The site on this glutaredoxin domain-containing protein poses a mixed problem: a binder must cover exposed, mostly helical hydrophobic surface while satisfying the polar and charged groups beside it. All structures and binding outcomes here are computed, not measured.

Target: MAASSVKCLVQGLIKGHRIMLFSKSYCPFCLMAKSVLQDVGANPVKVLEIEERSDEQEIQDVLLDLTGVRTVPSVFIDQDYLGGGSDLQRMMEEGHLQKLLREKGLLNAGNESSADR

Starting minibinder: QPNEYYFITIEQAFRQARYLVEEARGKVSRSQWLYFYRIMARELRRQGAPPEELEKLRRIFRRR

Here is the predicted structure of the unmutated complex.
């Protein structure tokens, strides 16, 4: 697989989706990232499972080049790299992730913040 | 959306729980450990696992 082709794929996914998750389906920390996004009501979330792809290693090489971190889960919101599963869980625990998503309009329609709801 | 999120089978939940015990014990925060337990327990309950399966899961995570 040509490196420029895989770079275009990865960058295109990051640019084309407000919330982008690169994942391996059997990874517990990838499950954590997915569960955090579900629990805070993040929407829409695009997921690419990379472990069965022929270009798996090239995708991780591109992630390393873009972020300095080769590992999955790798989470982007509005093209900004947020981190992995542990980072997302910490942000959720602190309330920061839900606040960020609300401010960006990236929550399920019924999850808008209100104390009287 | 629910169909874009990962759902796991009861077998996968136990496989992941055993992996976490073997590989992540002492390497994750207590909060992260409890969150993994909550994720796995939620999937077992959603799939109608009997009480003995839930107790087995609890024993796996009780060790740390």
């Amino acid at each position: 697989m040509a490196a420029s082709s895989v770079k275009c794929l990865v960058q295109g996914l990051i640019k084309g989706h407000r919330i982008m998750l690169f994942s391996k389906s059997y990874c517990p920390f990838c499950l954590m990232a997915k569960s955090v996004l579900q629990d805070v009501g993040a929407n829409p979330v695009k997921v690419l499972e990379i472990e069965e792809r022929s270009d798996e290693q090239e995708i991780q090489d591109v992630l390393l080049d873009l972020t300095g971190v080769r590992t999955v889960p790798s989470v982007f919101i509005d093209q900004d790299y947020l981190g992995g599963g542990s980072d997302l869980q910490r942000m959720m625990e602190e309330g920061h992730l839900q606040k960020l998503l609300r401010e960006k309009g990236l929550l399920n329609a019924g999850n808008e913040s209100s104390a009287d709801r | 959306q629910p169909n874009e999120y990962y759902f796991i089978t009861i077998e996968q939940a136990f496989r992941q729980a055993r992996y976490l015990v073997e590989e992540a014990r002492g390497k994750v925060s207590r909060s992260q450990w409890l969150y993994f337990y909550r994720i796995m327990a939620r999937e077992l309950r959603r799939q109608g696992a009997p009480p003995e399966e839930l107790e087995k899961l609890r024993r796996i995570f009780r060790r740390r």

Residues belong to the binder unless marked as the target's. Each mutant is made from, and compared with, the working design, the best so far.

## E4R/I8V/F36L

E4 has no steady contact, I8 grazes target L31, and F36 in helix 2 covers target P28, F29 and M32. Consider these swaps, which tend to worsen predicted binding and are dropped. V8 loses contact and L36 keeps only target M32, so the smaller side chains probably leave hydrophobic surface uncovered.

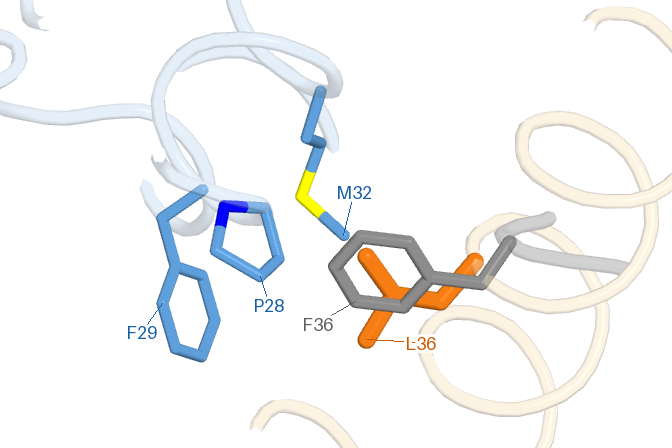
F36L beside target P28, F29 and M32, with the old side chain gray, the new orange and target residues blue. Dashes in these pictures mark polar contacts in a single prediction; the text counts only contacts that most of the models share.

## N3P/E43Q/K56E

N3, E43 and K56 make no lasting target contact. With these swaps, predicted affinity increases, and this becomes the working design. P3 brushes target Q38, Q43 brushes target L31, and Y5 gains a backbone hydrogen bond to target K34, though S31 loses its bond to target Q89. Proline may steady the N-terminal loop, but its effect is not isolated.

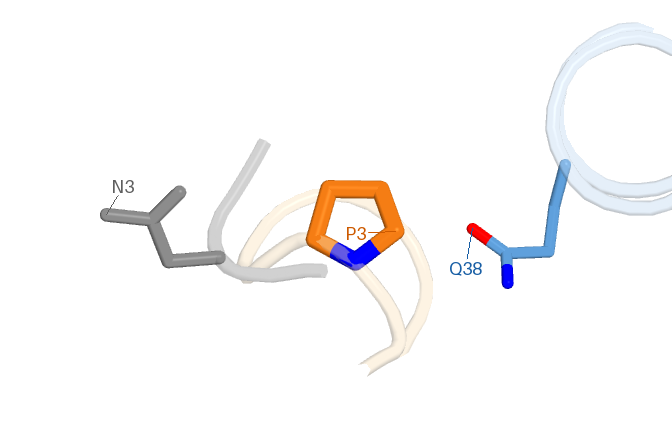
N3P beside target Q38.

## Y19R/F36A/R42L

Y19 in helix 1 and F36 share target P28, while R42 forms a salt bridge with target D39. With these swaps, the binder appears to bind far less tightly in the model. No reliable pose emerges, plausibly because aromatic packing and a charge pair go together.

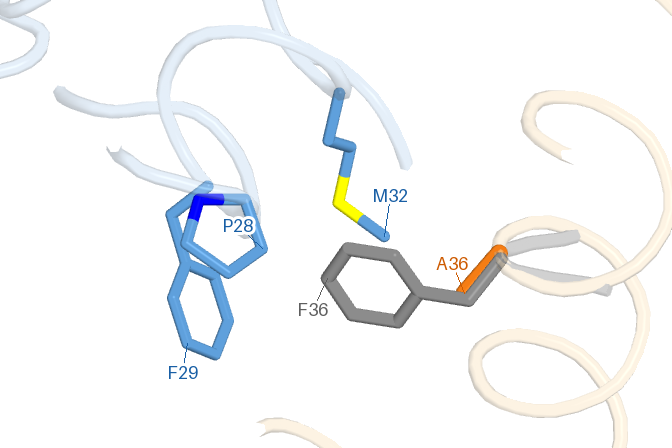
F36A overlaid on the earlier pose, with target P28, F29 and M32.

## P3N/I39T/M40I

P3 grazes target Q38; in helix 2, I39 meets target L31, M32 and S35, and M40 meets target L31. Here predicted binding worsens greatly. N3 loses contact, T39 loses target M32, I40 only skims target L31, and the Y5 backbone bond disappears. Thinner packing and a looser loop may both contribute.

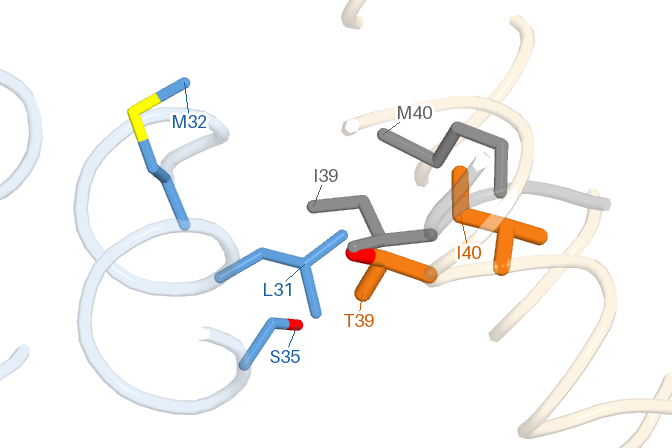
I39T/M40I beside target L31, M32 and S35.

## Y19W/V28T/Y35H

Y19 rests on target P28 and loop residue V28 on target F29. Y35 in helix 2 lies among target M32, S35, V36, Q89 and M92, hydrogen-bonding to the target's backbone and D39. After these swaps, affinity is expected to fall sharply. The pose is uncertain; histidine may be too short to replace tyrosine, and threonine adds polarity beside a ring.

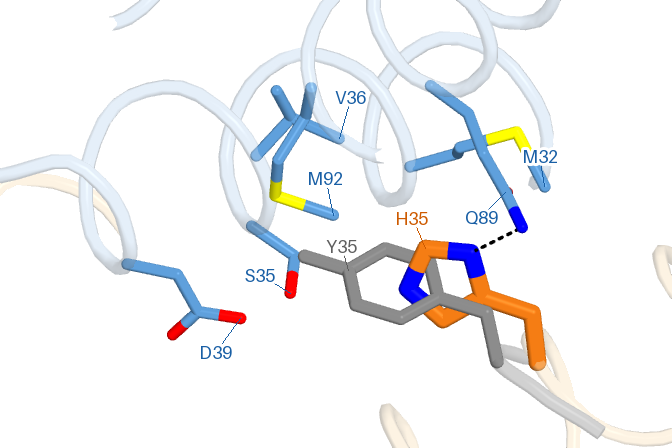
Y35H among target M32, S35, V36, D39, Q89 and M92.

## Y6I/Y19L/F36N

Loop residue Y6 lies against target K34, S35 and Q38, while Y19 and F36 meet at target P28. With these rings replaced, modelled binding is much weaker. The binder cannot be placed reliably, perhaps partly because polar asparagine suits the hydrophobic patch poorly.

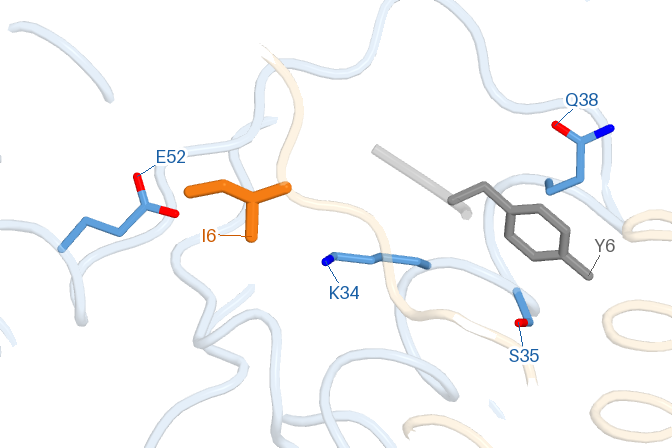
Y6I overlaid on the earlier pose, with target K34, S35, Q38 and E52.

## Y5W/Q32S/F36Y

Y5 contacts target K34, V45 and V47; Q32 in helix 2, target M32, S86 and Q89; and F36, target P28, F29 and M32. Consider this set, which greatly worsens predicted binding. W5 keeps its predecessor's contacts, S32 trades packing for a hydrogen bond to target Q89, and Y36 bonds to the target's P28 backbone but leaves target F29. The new bonds apparently do not repay the lost packing.

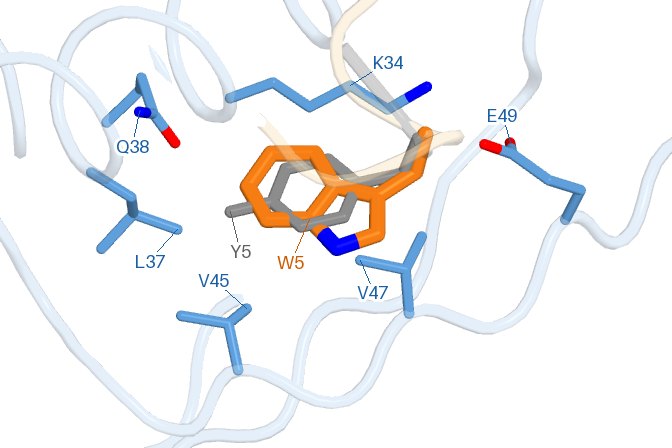
Y5W near target K34, V45 and V47.

## Q1Y/Q12S/R38Q

Q1 has no steady partner, Q12 grazes target Y26, and R38 pairs with target D39. In the event of these swaps, computed affinity drops steeply. Y1 and S12 change little, but Q38 loses the salt bridge, and Y5 loses its backbone bond and some packing. Either loss could matter.

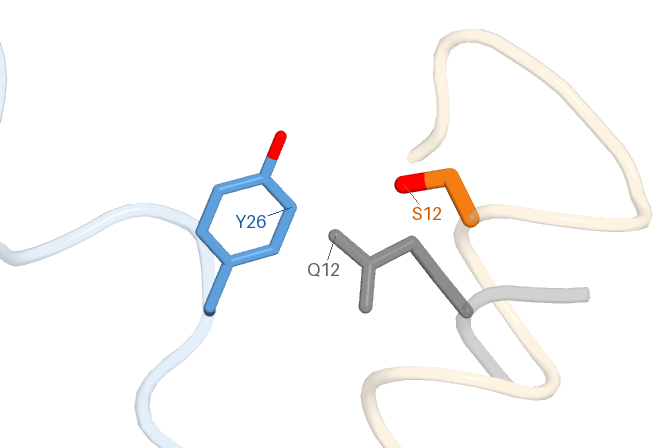
Q12S beside target Y26.

## Y35E/I39Q/M40K

Y35, I39 and M40 together cover target L31, M32 and S35, and Y35 bonds to target D39. With these swaps, the binder is predicted to bind far less tightly. It finds no dependable pose, probably because polar groups now face hydrophobic surface and E35 would approach an acid.

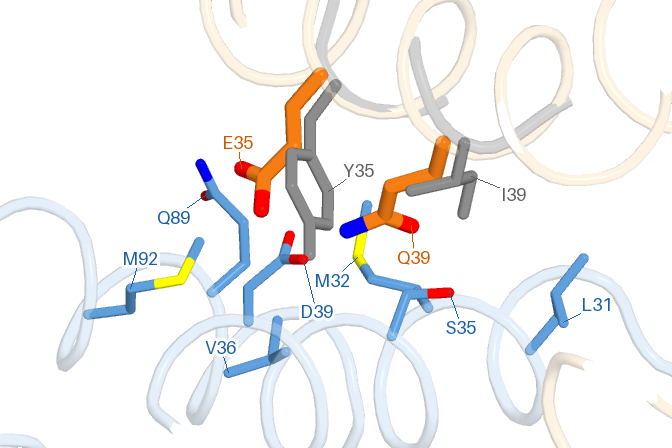
Y35E/I39Q overlaid on the earlier pose, near target L31, M32, S35 and D39.

## Q1G/Q32E/P51E

Of these residues, only Q32 holds contact, at target M32, S86 and Q89. This combination tends to worsen predicted binding. E32 hydrogen-bonds to target S86 and S31 regains target Q89, but Y5 loses its backbone bond and Y6 leaves target S35. The cost may lie in the loop.

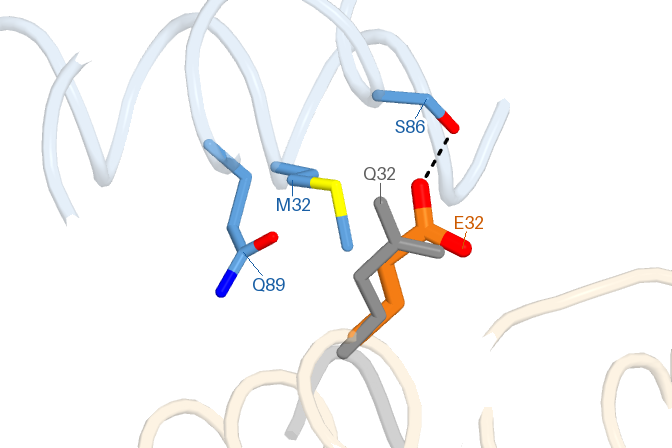
Q32E beside target M32, S86 and Q89.

## V28Y/Y35W/R42K

V28 touches target F29, while Y35 and R42 both engage target D39. Given these swaps, affinity will probably decrease greatly, by prediction. No pose is convincing. Tryptophan lacks tyrosine's hydroxyl, and either enlarged side chain might crowd the interface.

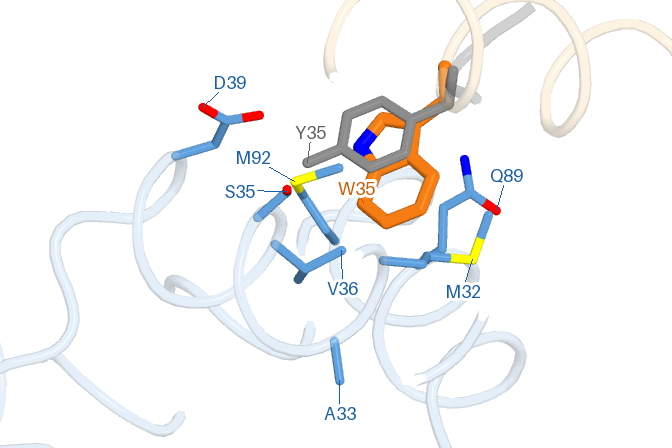
Y35W overlaid on the earlier pose, near target M32, V36, D39 and M92.

## Q16I/L20I/I39L

In helix 1, Q16 hydrogen-bonds to the target's Y26 backbone and shares target P28 with L20; I39 spans target L31, M32 and S35. With these swaps, modelled binding appears much weaker. I20 keeps its contact, but I16 cannot make the hydrogen bond, L39 misses target M32, and the Y5 backbone bond goes. Hydrophobicity alone seems insufficient.

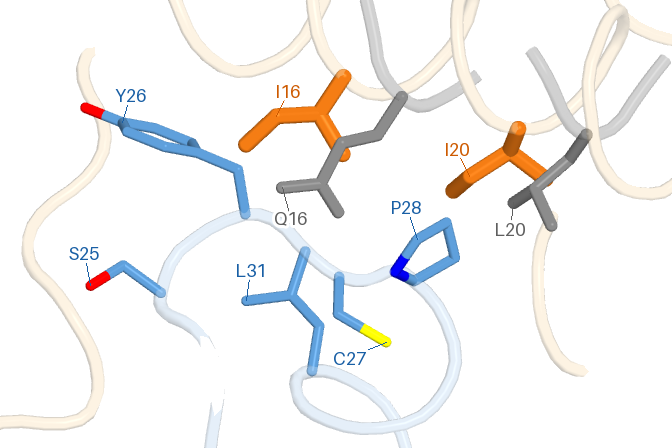
Q16I/L20I near target Y26, P28 and L31.

## Q1R/Q16A/Q32I

Q1 is unengaged, Q16 bonds to target Y26, and Q32 meets target M32, S86 and Q89. Consider these replacements, which worsen predicted binding sharply. A16 retains only target P28, and I32 only target M32. R15 now touches target Y26, but the lost polar contacts, including the Y5 backbone bond, probably outweigh that.

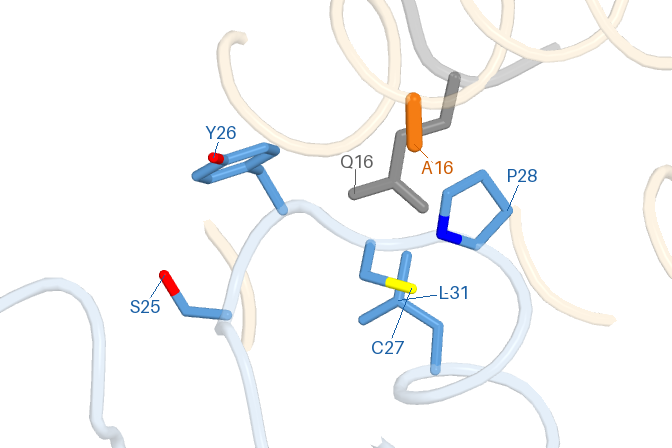
Q16A near target Y26, P28 and L31.

## Y6L/Y19W/Q32E

Y6 touches target K34, S35 and Q38; Y19, target P28; and Q32, target M32, S86 and Q89. In the event of these swaps, predicted affinity increases, and this becomes the working design. L6 keeps target K34 and Q38, W19 covers target P28, E32 hydrogen-bonds to target S86, and S31 regains target Q89. Unlike in the earlier Q32E mutant, the Y5 backbone bond survives, which may explain the difference, though no single swap can be credited.

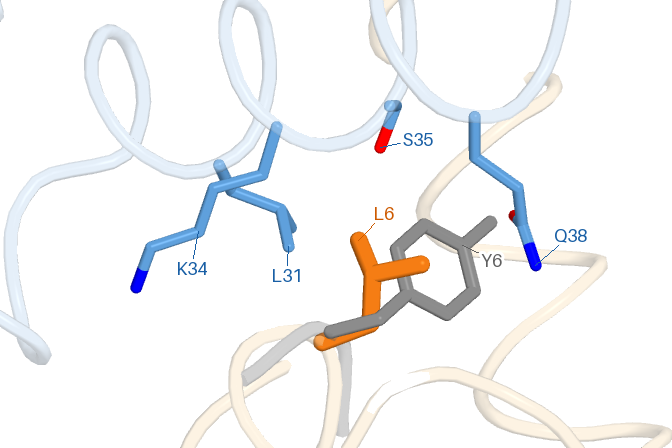
Y6L beside target L31, K34, S35 and Q38.

## V28L/S29T/R63Q

Among these loop residues, only V28 has a steady partner, target F29. With these swaps, the binder appears to bind less tightly in the model. L28 keeps that contact, while E32 loses its packing against target S86. The contacts offer little explanation.

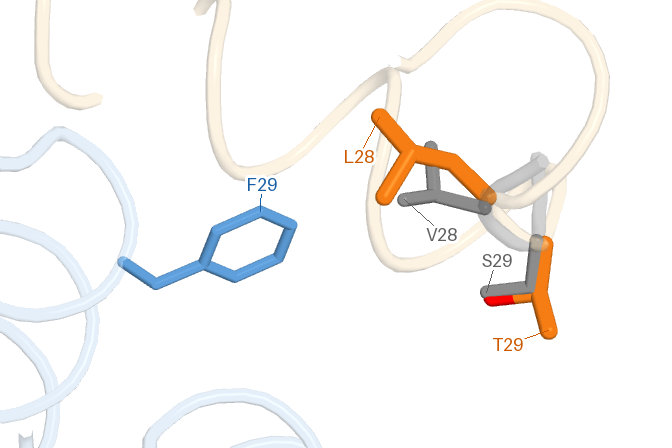
V28L/S29T with target F29.

## V21L/V28L/R30D

V28 sits against target F29; helical V21 and R30 make no steady contact. This set greatly worsens predicted binding. No trustworthy pose remains to explain why, though added bulk or reversed charge might disturb the turn into helix 2.

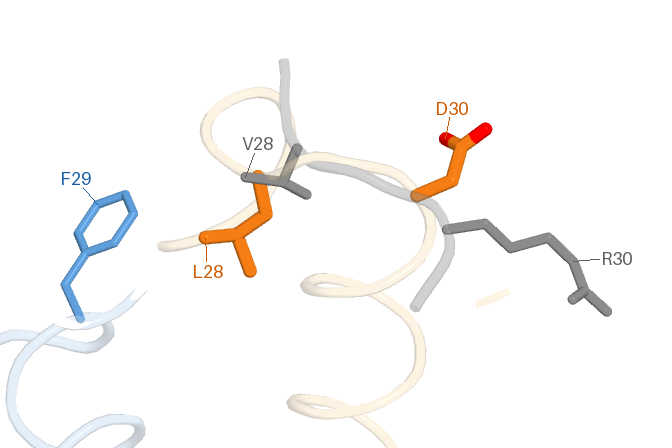
V28L/R30D with target F29.

## What the target wants

The best design carries N3P/Y6L/Y19W/Q32E/E43Q/K56E and is predicted to bind far better than the start.

Final sequence: QPPEYLFITIEQAFRQARWLVEEARGKVSRSEWLYFYRIMARQLRRQGAPPEELEELRRIFRRR

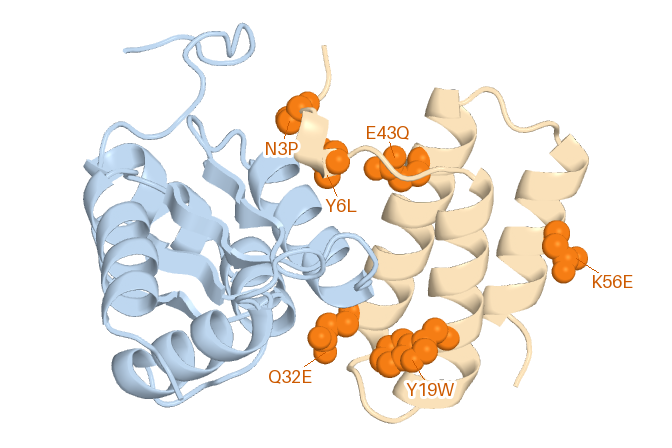
The final complex, with target pale blue, binder pale orange and side chains changed from the start as orange spheres.

The predictions favor a hydrophobic face on helix 2: F36 over target P28, F29 and M32, I39 and M40 on target L31, and Y35 combining ring packing with hydrogen bonds. An aromatic at 19, L20 and a compact V28 extend that cover, while leucine suffices at 6.

Around this face they favor polar partners: Q16 for the target's Y26 backbone, S31 for target Q89 and E93, glutamate or glutamine at 32 for target S86, and arginine near target D39. They also favor an N-terminal loop that keeps the Y5 backbone bond to target K34, since every mutant seen to lose it fares worse.

Because the swaps come in groups, these preferences are inferences. They argue against replacing Y35 or F36, putting polar side chains at 39 or 40, enlarging V28, and giving up the polar reach of positions 16 and 32.